# Designing a nanobody against SsgA

The target is SsgA, a sporulation and cell division protein from Streptomyces.

Target sequence: MSPVIEVHARARLITDGPLTRPVPVDLRYDAADDPRTVHITLPDGTDWAFGRDLLERGLRTPIERGAVRVWPCGRTQLIVELHSTDGVEVFQFEIRTLIRFLARTRAQAPATAAPPEGTAEKPPSRTTPRTDRGAQPAHG

Starting nanobody: DVQLQESGGGLVQAGGSLRLSCAASGSISRLYMVGWWRQAPGKEREFVARIIRMRITKLADSVKGRFTISIDSAENTLALQMNRLKPEDTAVYYCFAFFGEYYWGQGTQVTVSS

Predicted starting complex, target first:
Amino acid sequence: MSPVIEVHARARLITDGPLTRPVPVDLRYDAADDPRTVHITLPDGTDWAFGRDLLERGLRTPIERGAVRVWPCGRTQLIVELHSTDGVEVFQFEIRTLIRFLARTRAQAPATAAPPEGTAEKPPSRTTPRTDRGAQPAHG
Amino acid sequence: DVQLQESGGGLVQAGGSLRLSCAASGSISRLYMVGWWRQAPGKEREFVARIIRMRITKLADSVKGRFTISIDSAENTLALQMNRLKPEDTAVYYCFAFFGEYYWGQGTQVTVSS
Repeated sequence: MSPVIEVHARARLITDGPLTRPVPVDLRYDAADDPRTVHITLPDGTDWAFGRDLLERGLRTPIERGAVRVWPCGRTQLIVELHSTDGVEVFQFEIRTLIRFLARTRAQAPATAAPPEGTAEKPPSRTTPRTDRGAQPAHG
Repeated sequence: DVQLQESGGGLVQAGGSLRLSCAASGSISRLYMVGWWRQAPGKEREFVARIIRMRITKLADSVKGRFTISIDSAENTLALQMNRLKPEDTAVYYCFAFFGEYYWGQGTQVTVSS
């Protein structure tokens, strides 16, 4: 059973002007639950789940999938937009924090972590539901 | 780094119109957010309007229906069209941008006389 990776990070909530607000968030990865998914947990307990690959690719170029958009912004920062029925929350992270988190997820990922093109070597059972997945749900 | 320069401020009668422009040193389309703040004498800075990712606009309630924010990509400028001006709109107007951090212009004075 792989241990859960949890990083307590400080993000900055982007406001409508010159003031950003520091917000503690938890970055989480649980390979036993889903080795392809990472989580951002907000202070109110809201949990966002999305693809690990989306975050990795988003470090270098703007990318979106479903309710999550990732946008490199500035020299060393990344924007993560979280779209919900209640609106959009916009968070800025230091890229170094995300790189360290992702590196830990790779060290913990099981041998069945597939290449980006979906050449998975180990189907879960009689089916391979992870090879045709689209956008990740918020709990997933 | 991003350098911003405002222009178009001046003196105008109440009920009149004024258009502010903000020139950016780099391509405005690459900035995450651009917008306007204002500061009246003896008051704290006040949000006026902004555009996120060239698309998502927001205006302060106090200026909705009177002000319009826009980007001219060909001229690489941010604009604020201010209509039906009131004496309460008198302030120094600052252009701002966000790209990793905030950047500010020098400000342009808008004075609305009654």

Every structure and binding outcome described here is a computational prediction, and none comes from an experiment.

## CDR1 and the target's strands

The first design makes Y32H in CDR1, where the binder's Tyr32 lies against target Trp71, Cys73, Ile79, Glu81 and Val90 and hydrogen-bonds to Glu81. Where this mutation is made, predicted affinity slips. The model cannot place His32 reliably, but a smaller, more polar ring probably covers this largely hydrophobic patch less well.

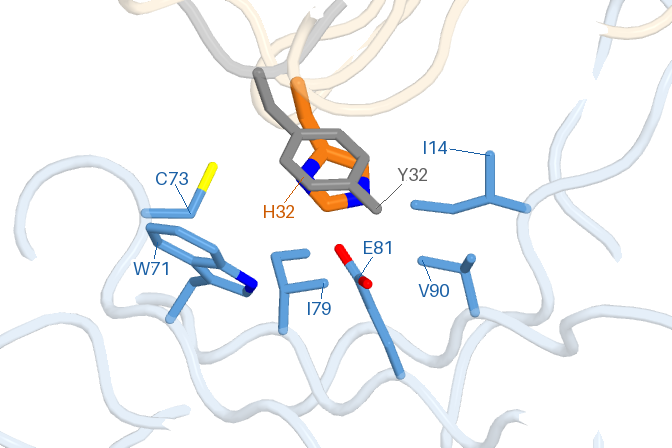
Y32H, with the old side chain gray, the new one orange, and target residues including Trp71, Ile79 and Glu81 blue. The close-ups each come from a single predicted structure, whose polar contacts are dashed; a bond that most other predictions lack is treated as absent in the text.

Y32F removes only the hydroxyl through which Tyr32 can bond to target Glu81. Predicted affinity after this mutation is greatly reduced, so the starting nanobody remains the current lead. The pose is again uncertain. Since phenylalanine fares worse than histidine, a polar group on the ring may matter as well as bulk.

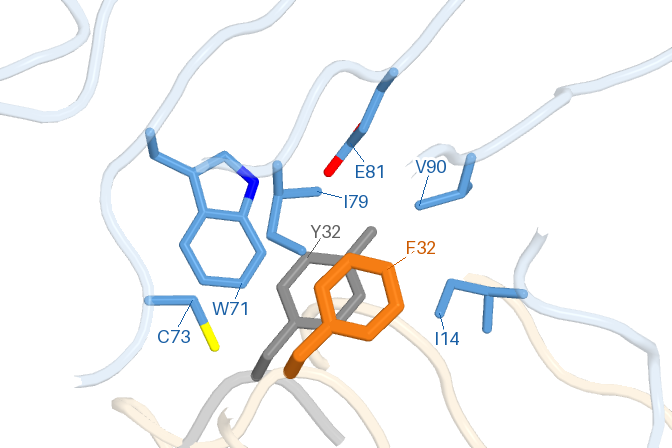
Y32F among target Trp71, Cys73, Ile79, Glu81 and Val90.

## CDR2, CDR3 and the surface around Trp71

I56P replaces the binder's Ile56, a CDR2 residue with no persistent target contact. In this model, it appears to leave the binder better at binding, and the design becomes the current lead. Pro56 makes no lasting contact either, but binder Arg55 now rests on target Val88. Binder Arg53 gains a backbone hydrogen bond to target Arg69 and escapes that residue's positive charge, while losing its salt bridge to target Glu81. Proline may help by restricting the loop's shape.

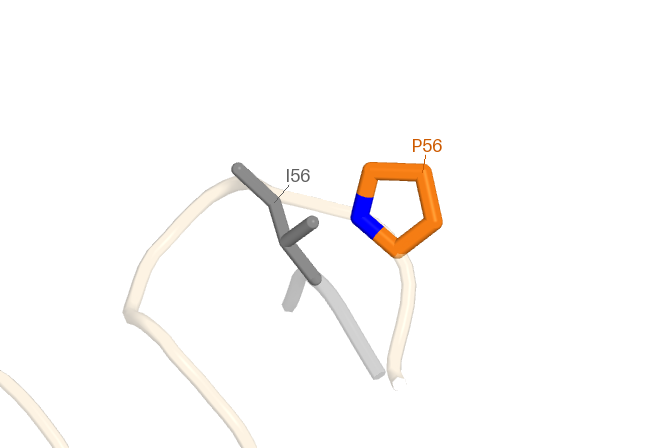
I56P, with the old binder laid onto the new pose and no target residue near enough to draw.

F99M alters a CDR3 ring that sits against target Cys73 and Gly74. With this mutation, modelled affinity falls below that of the current lead. Met99 keeps only Cys73, which the binder's neighboring Phe98 no longer touches. A flexible chain may support this corner less well than a rigid ring.

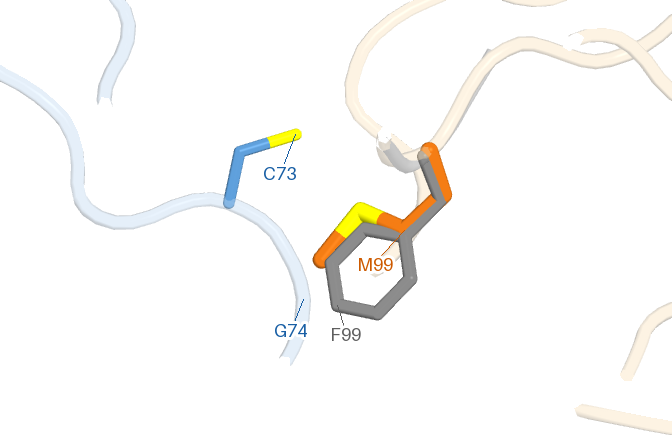
F99M beside target Cys73 and Gly74.

M54S shortens a CDR2 side chain that leans on target Arg69 and Trp71. Computed affinity afterward is about unchanged, and the current lead keeps methionine. Ser54 only grazes Arg69, suggesting that the lost packing contributes little overall.

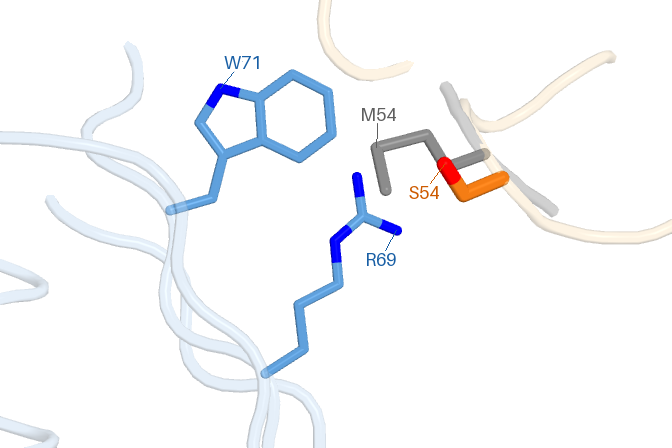
M54S beside target Arg69 and Trp71.

I52M, also in CDR2, replaces a residue that just brushes target Glu81. In this model, the mutation appears to weaken binding. Met52 holds no consistent contact, a difference too small to explain the result.

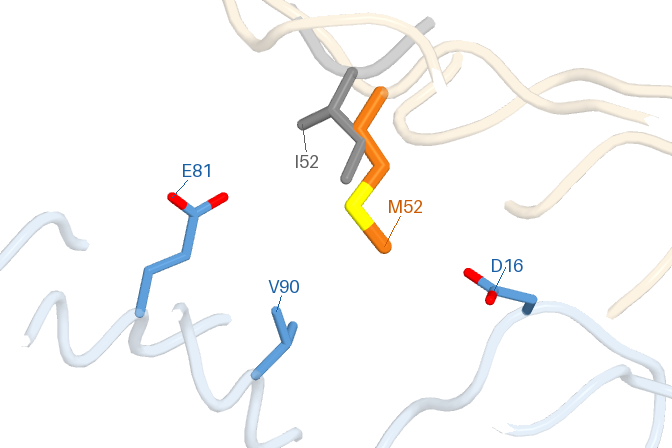
I52M near target Asp16, Glu81 and Val90.

The next design pairs Y32I with F99Y, changing both the binder ring bonded to target Glu81 and the one against target Cys73 and Gly74. Where both are made, predicted affinity drops sharply. Tyr99 touches target Trp71 and Cys73 and bonds to the Gly74 backbone, but Ile32 reaches only target Ile14 and Ile79. The earlier designs make the loss of Tyr32 the likelier cause, although the pair does not separate the effects.

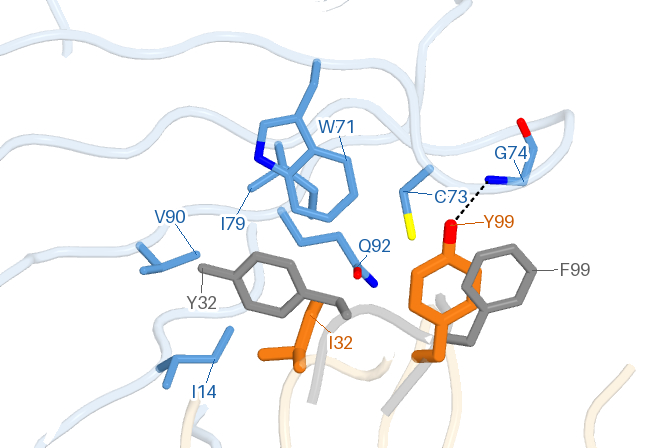
Y32I and F99Y with target Ile14, Trp71, Cys73, Gly74 and Ile79.

## The target loop around Asp16

E101D shortens an acidic CDR3 residue that has no stable partner on the target. Predicted affinity after E101D is improved, and it joins I56P in the current lead. Asp101 forms a salt bridge with target Arg12, perhaps because the shorter chain positions its charge better. Binder Phe98 also gains contact with target Thr20, and binder Tyr102 a hydrogen bond to target Thr15.

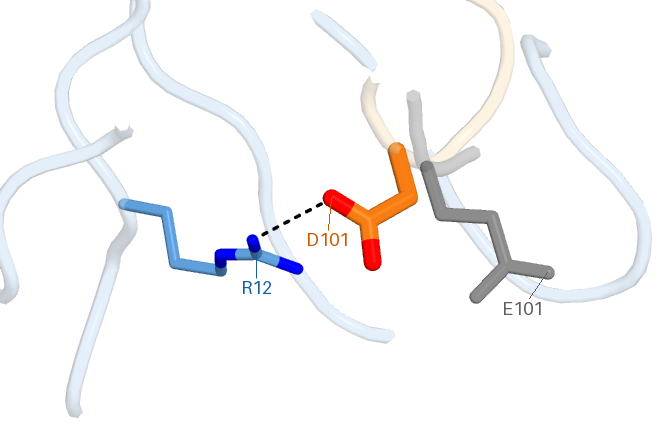
E101D beside target Arg12.

Y102S removes a CDR3 ring that lies along target Gly17, Pro18, Leu19 and Thr20 and hydrogen-bonds to the side chain and backbone of Thr15. In this model, the binder appears worse at binding than the current lead. Ser102 bonds only to the Pro18 backbone, while framework residues Trp37 and Phe47 lose interactions with target Asp16. Serine seems too small to support the loop.

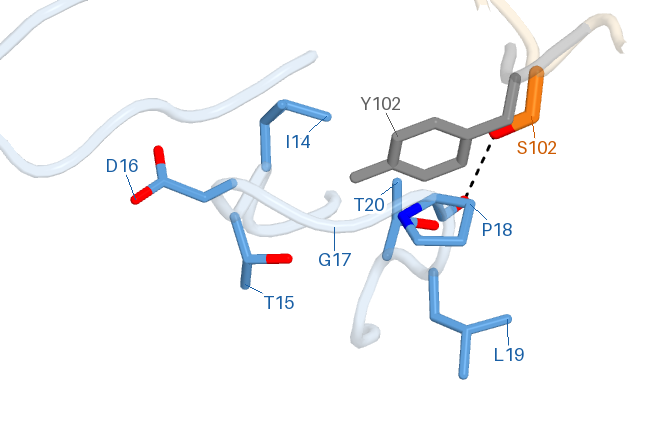
Y102S beside the target loop from Ile14 to Thr20.

Y102E puts a carboxylate in place of the same loop-covering ring. With this mutation, expected affinity falls steeply. Glu102 forms a salt bridge with target Arg12, touches Leu19 and bonds to Thr20, yet the binder's Trp37 and Trp104 both lose target Pro18. The new polar contacts apparently cannot replace broad aromatic packing.

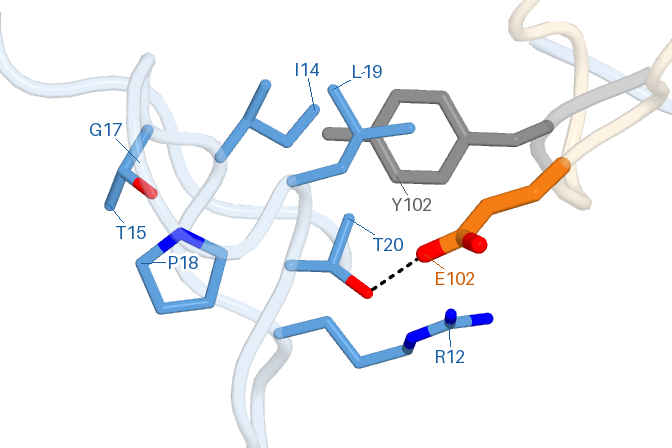
Y102E with target Arg12, Thr15, Pro18, Leu19 and Thr20.

R55N and Y102I together change the CDR2 arginine resting on target Val88 and the tyrosine along the target loop. Computed affinity after the pair is much reduced. Asn55 merely skims target Arg69, Glu81, His83 and Val88, and Ile102 scarcely reaches target Thr20. Both sites lose packing, so either may contribute.

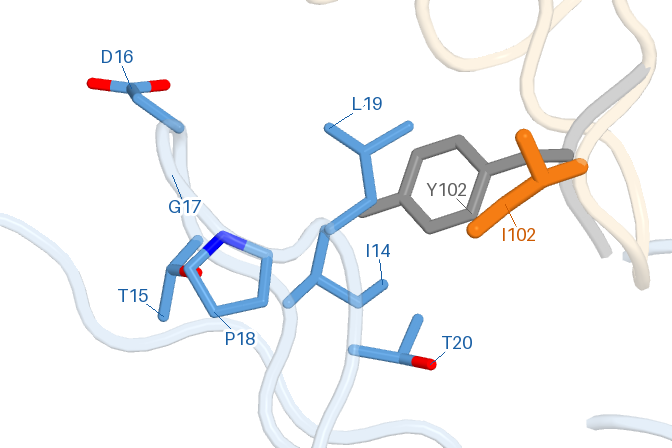
Y102I beside target residues Ile14 through Thr20.

M33R introduces a charge in CDR1, where Met33 lightly touches target Ile14, Thr15 and Asp16. In this model, it appears to leave the binder far worse at binding. Arg33 presses against Asp16 and bonds to the backbones of Thr15 and Asp16, while the binder's Trp37 and Phe47 lose their hold on Asp16. Arginine may draw the loop away from the framework.

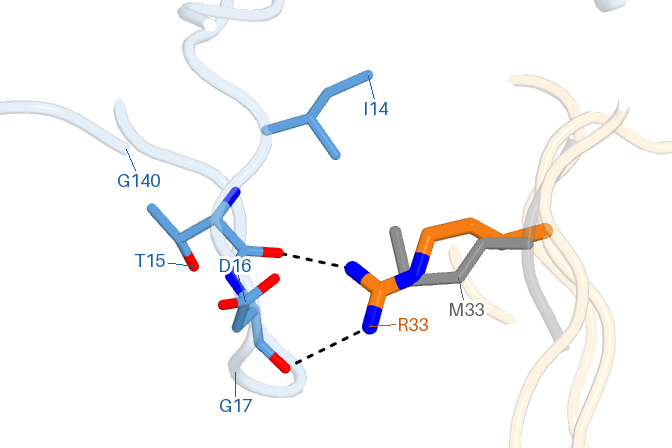
M33R beside target Ile14, Thr15, Asp16 and Gly17.

## The CDRs along the strand face

L31F and R53Y change a CDR1 leucine with no regular target contact and a CDR2 arginine lying against target Trp71. Where both are made, predicted affinity climbs, and both enter the current lead. Phe31 just reaches target Cys73. Tyr53 keeps the Trp71 contact and makes a backbone hydrogen bond to target Arg69, while binder Arg55 gains a salt bridge with target Glu81. A neutral ring may suit the neighborhood of Arg69, but neither mutation can be credited alone.

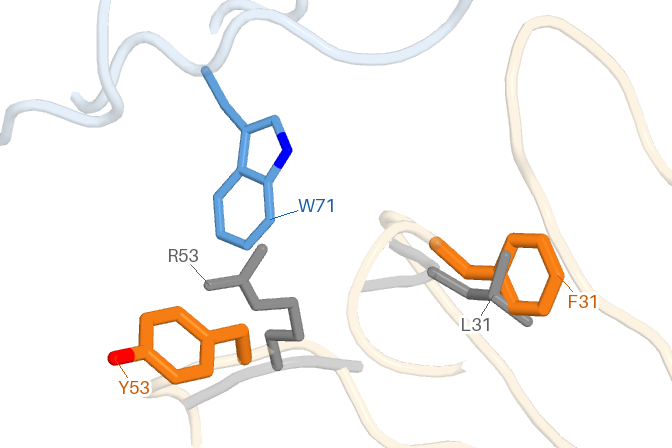
R53Y and L31F, shown with target Trp71.

F98D and G100T both fall in CDR3. Phe98 nestles among target Ile14, Thr20, Ile79 and Gln92, and Gly100 makes a backbone hydrogen bond to Gln92. Predicted affinity after these mutations is far below that of the current lead, and no dependable pose emerges. A charge among hydrophobic residues could be costly, as could a side chain where glycine had none.

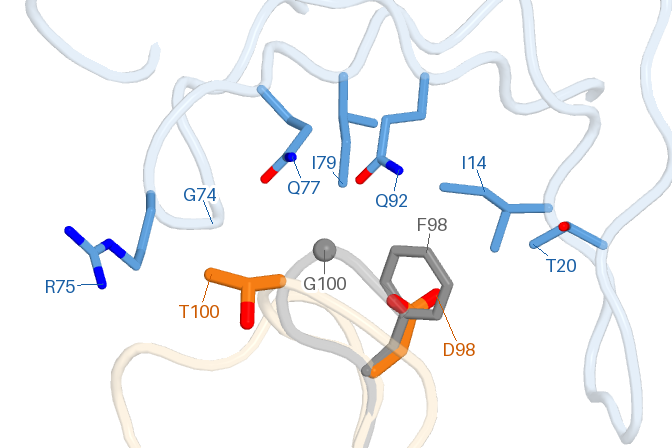
F98D and G100T laid onto the earlier design's pose, with target Ile14, Thr20, Ile79 and Gln92.

F31D and G100D place acids at the binder positions that graze target Cys73 and bond to target Gln92. In this model, the pair appears to leave binding much weaker. The pose is too uncertain to show why, although both designs that replace Gly100 fare badly, hinting that its small size or flexibility matters.

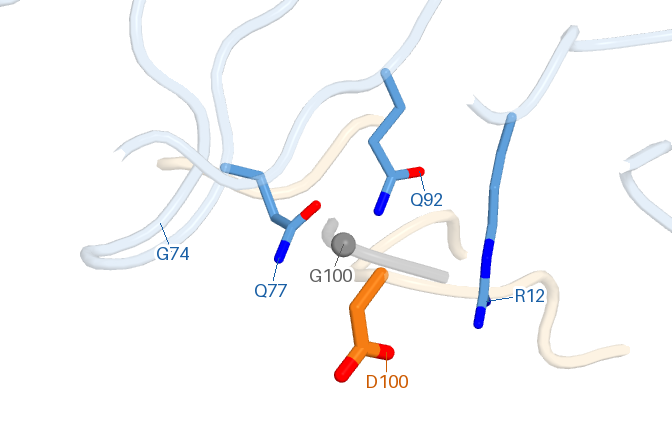
G100D with target Arg12, Gly74, Gln77 and Gln92.

## The interface as a whole

The best design carries L31F, R53Y, I56P and E101D. It is predicted to bind far better than the starting nanobody, with a confidently modelled interface.

Final sequence: DVQLQESGGGLVQAGGSLRLSCAASGSISRFYMVGWWRQAPGKEREFVARIIYMRPTKLADSVKGRFTISIDSAENTLALQMNRLKPEDTAVYYCFAFFGDYYWGQGTQVTVSS

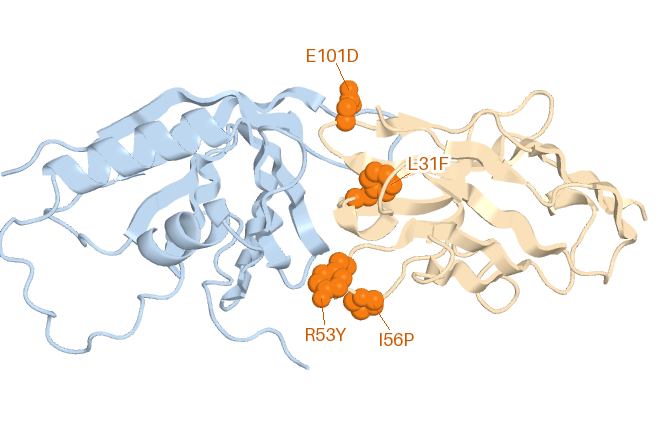
The final complex, with the target pale blue, the binder pale orange and the mutated side chains as orange spheres.

The predictions favor a binder that covers SsgA with aromatic side chains. Tyr32 supplies a ring for the target's strands and a hydroxyl for its Glu81, with Phe98 and Phe99 packing nearby. Tyr102 and the framework's Trp37, Phe47 and Trp104 cradle the target loop around Asp16 and Pro18.

Around these rings, the predictions favor complementary charges: binder Arg50 and Lys58 for target Asp16, binder Arg55 for target Glu81, and an aspartate at binder position 101, which pairs with target Arg12 when introduced. They also favor proline at binder position 56 and the combination of Phe31 with Tyr53, while position 54 tolerates serine. They argue for keeping the binder's Ile52 and, less certainly, Gly100, and against arginine at position 33 or any polar contact gained at the expense of aromatic packing on the target loop.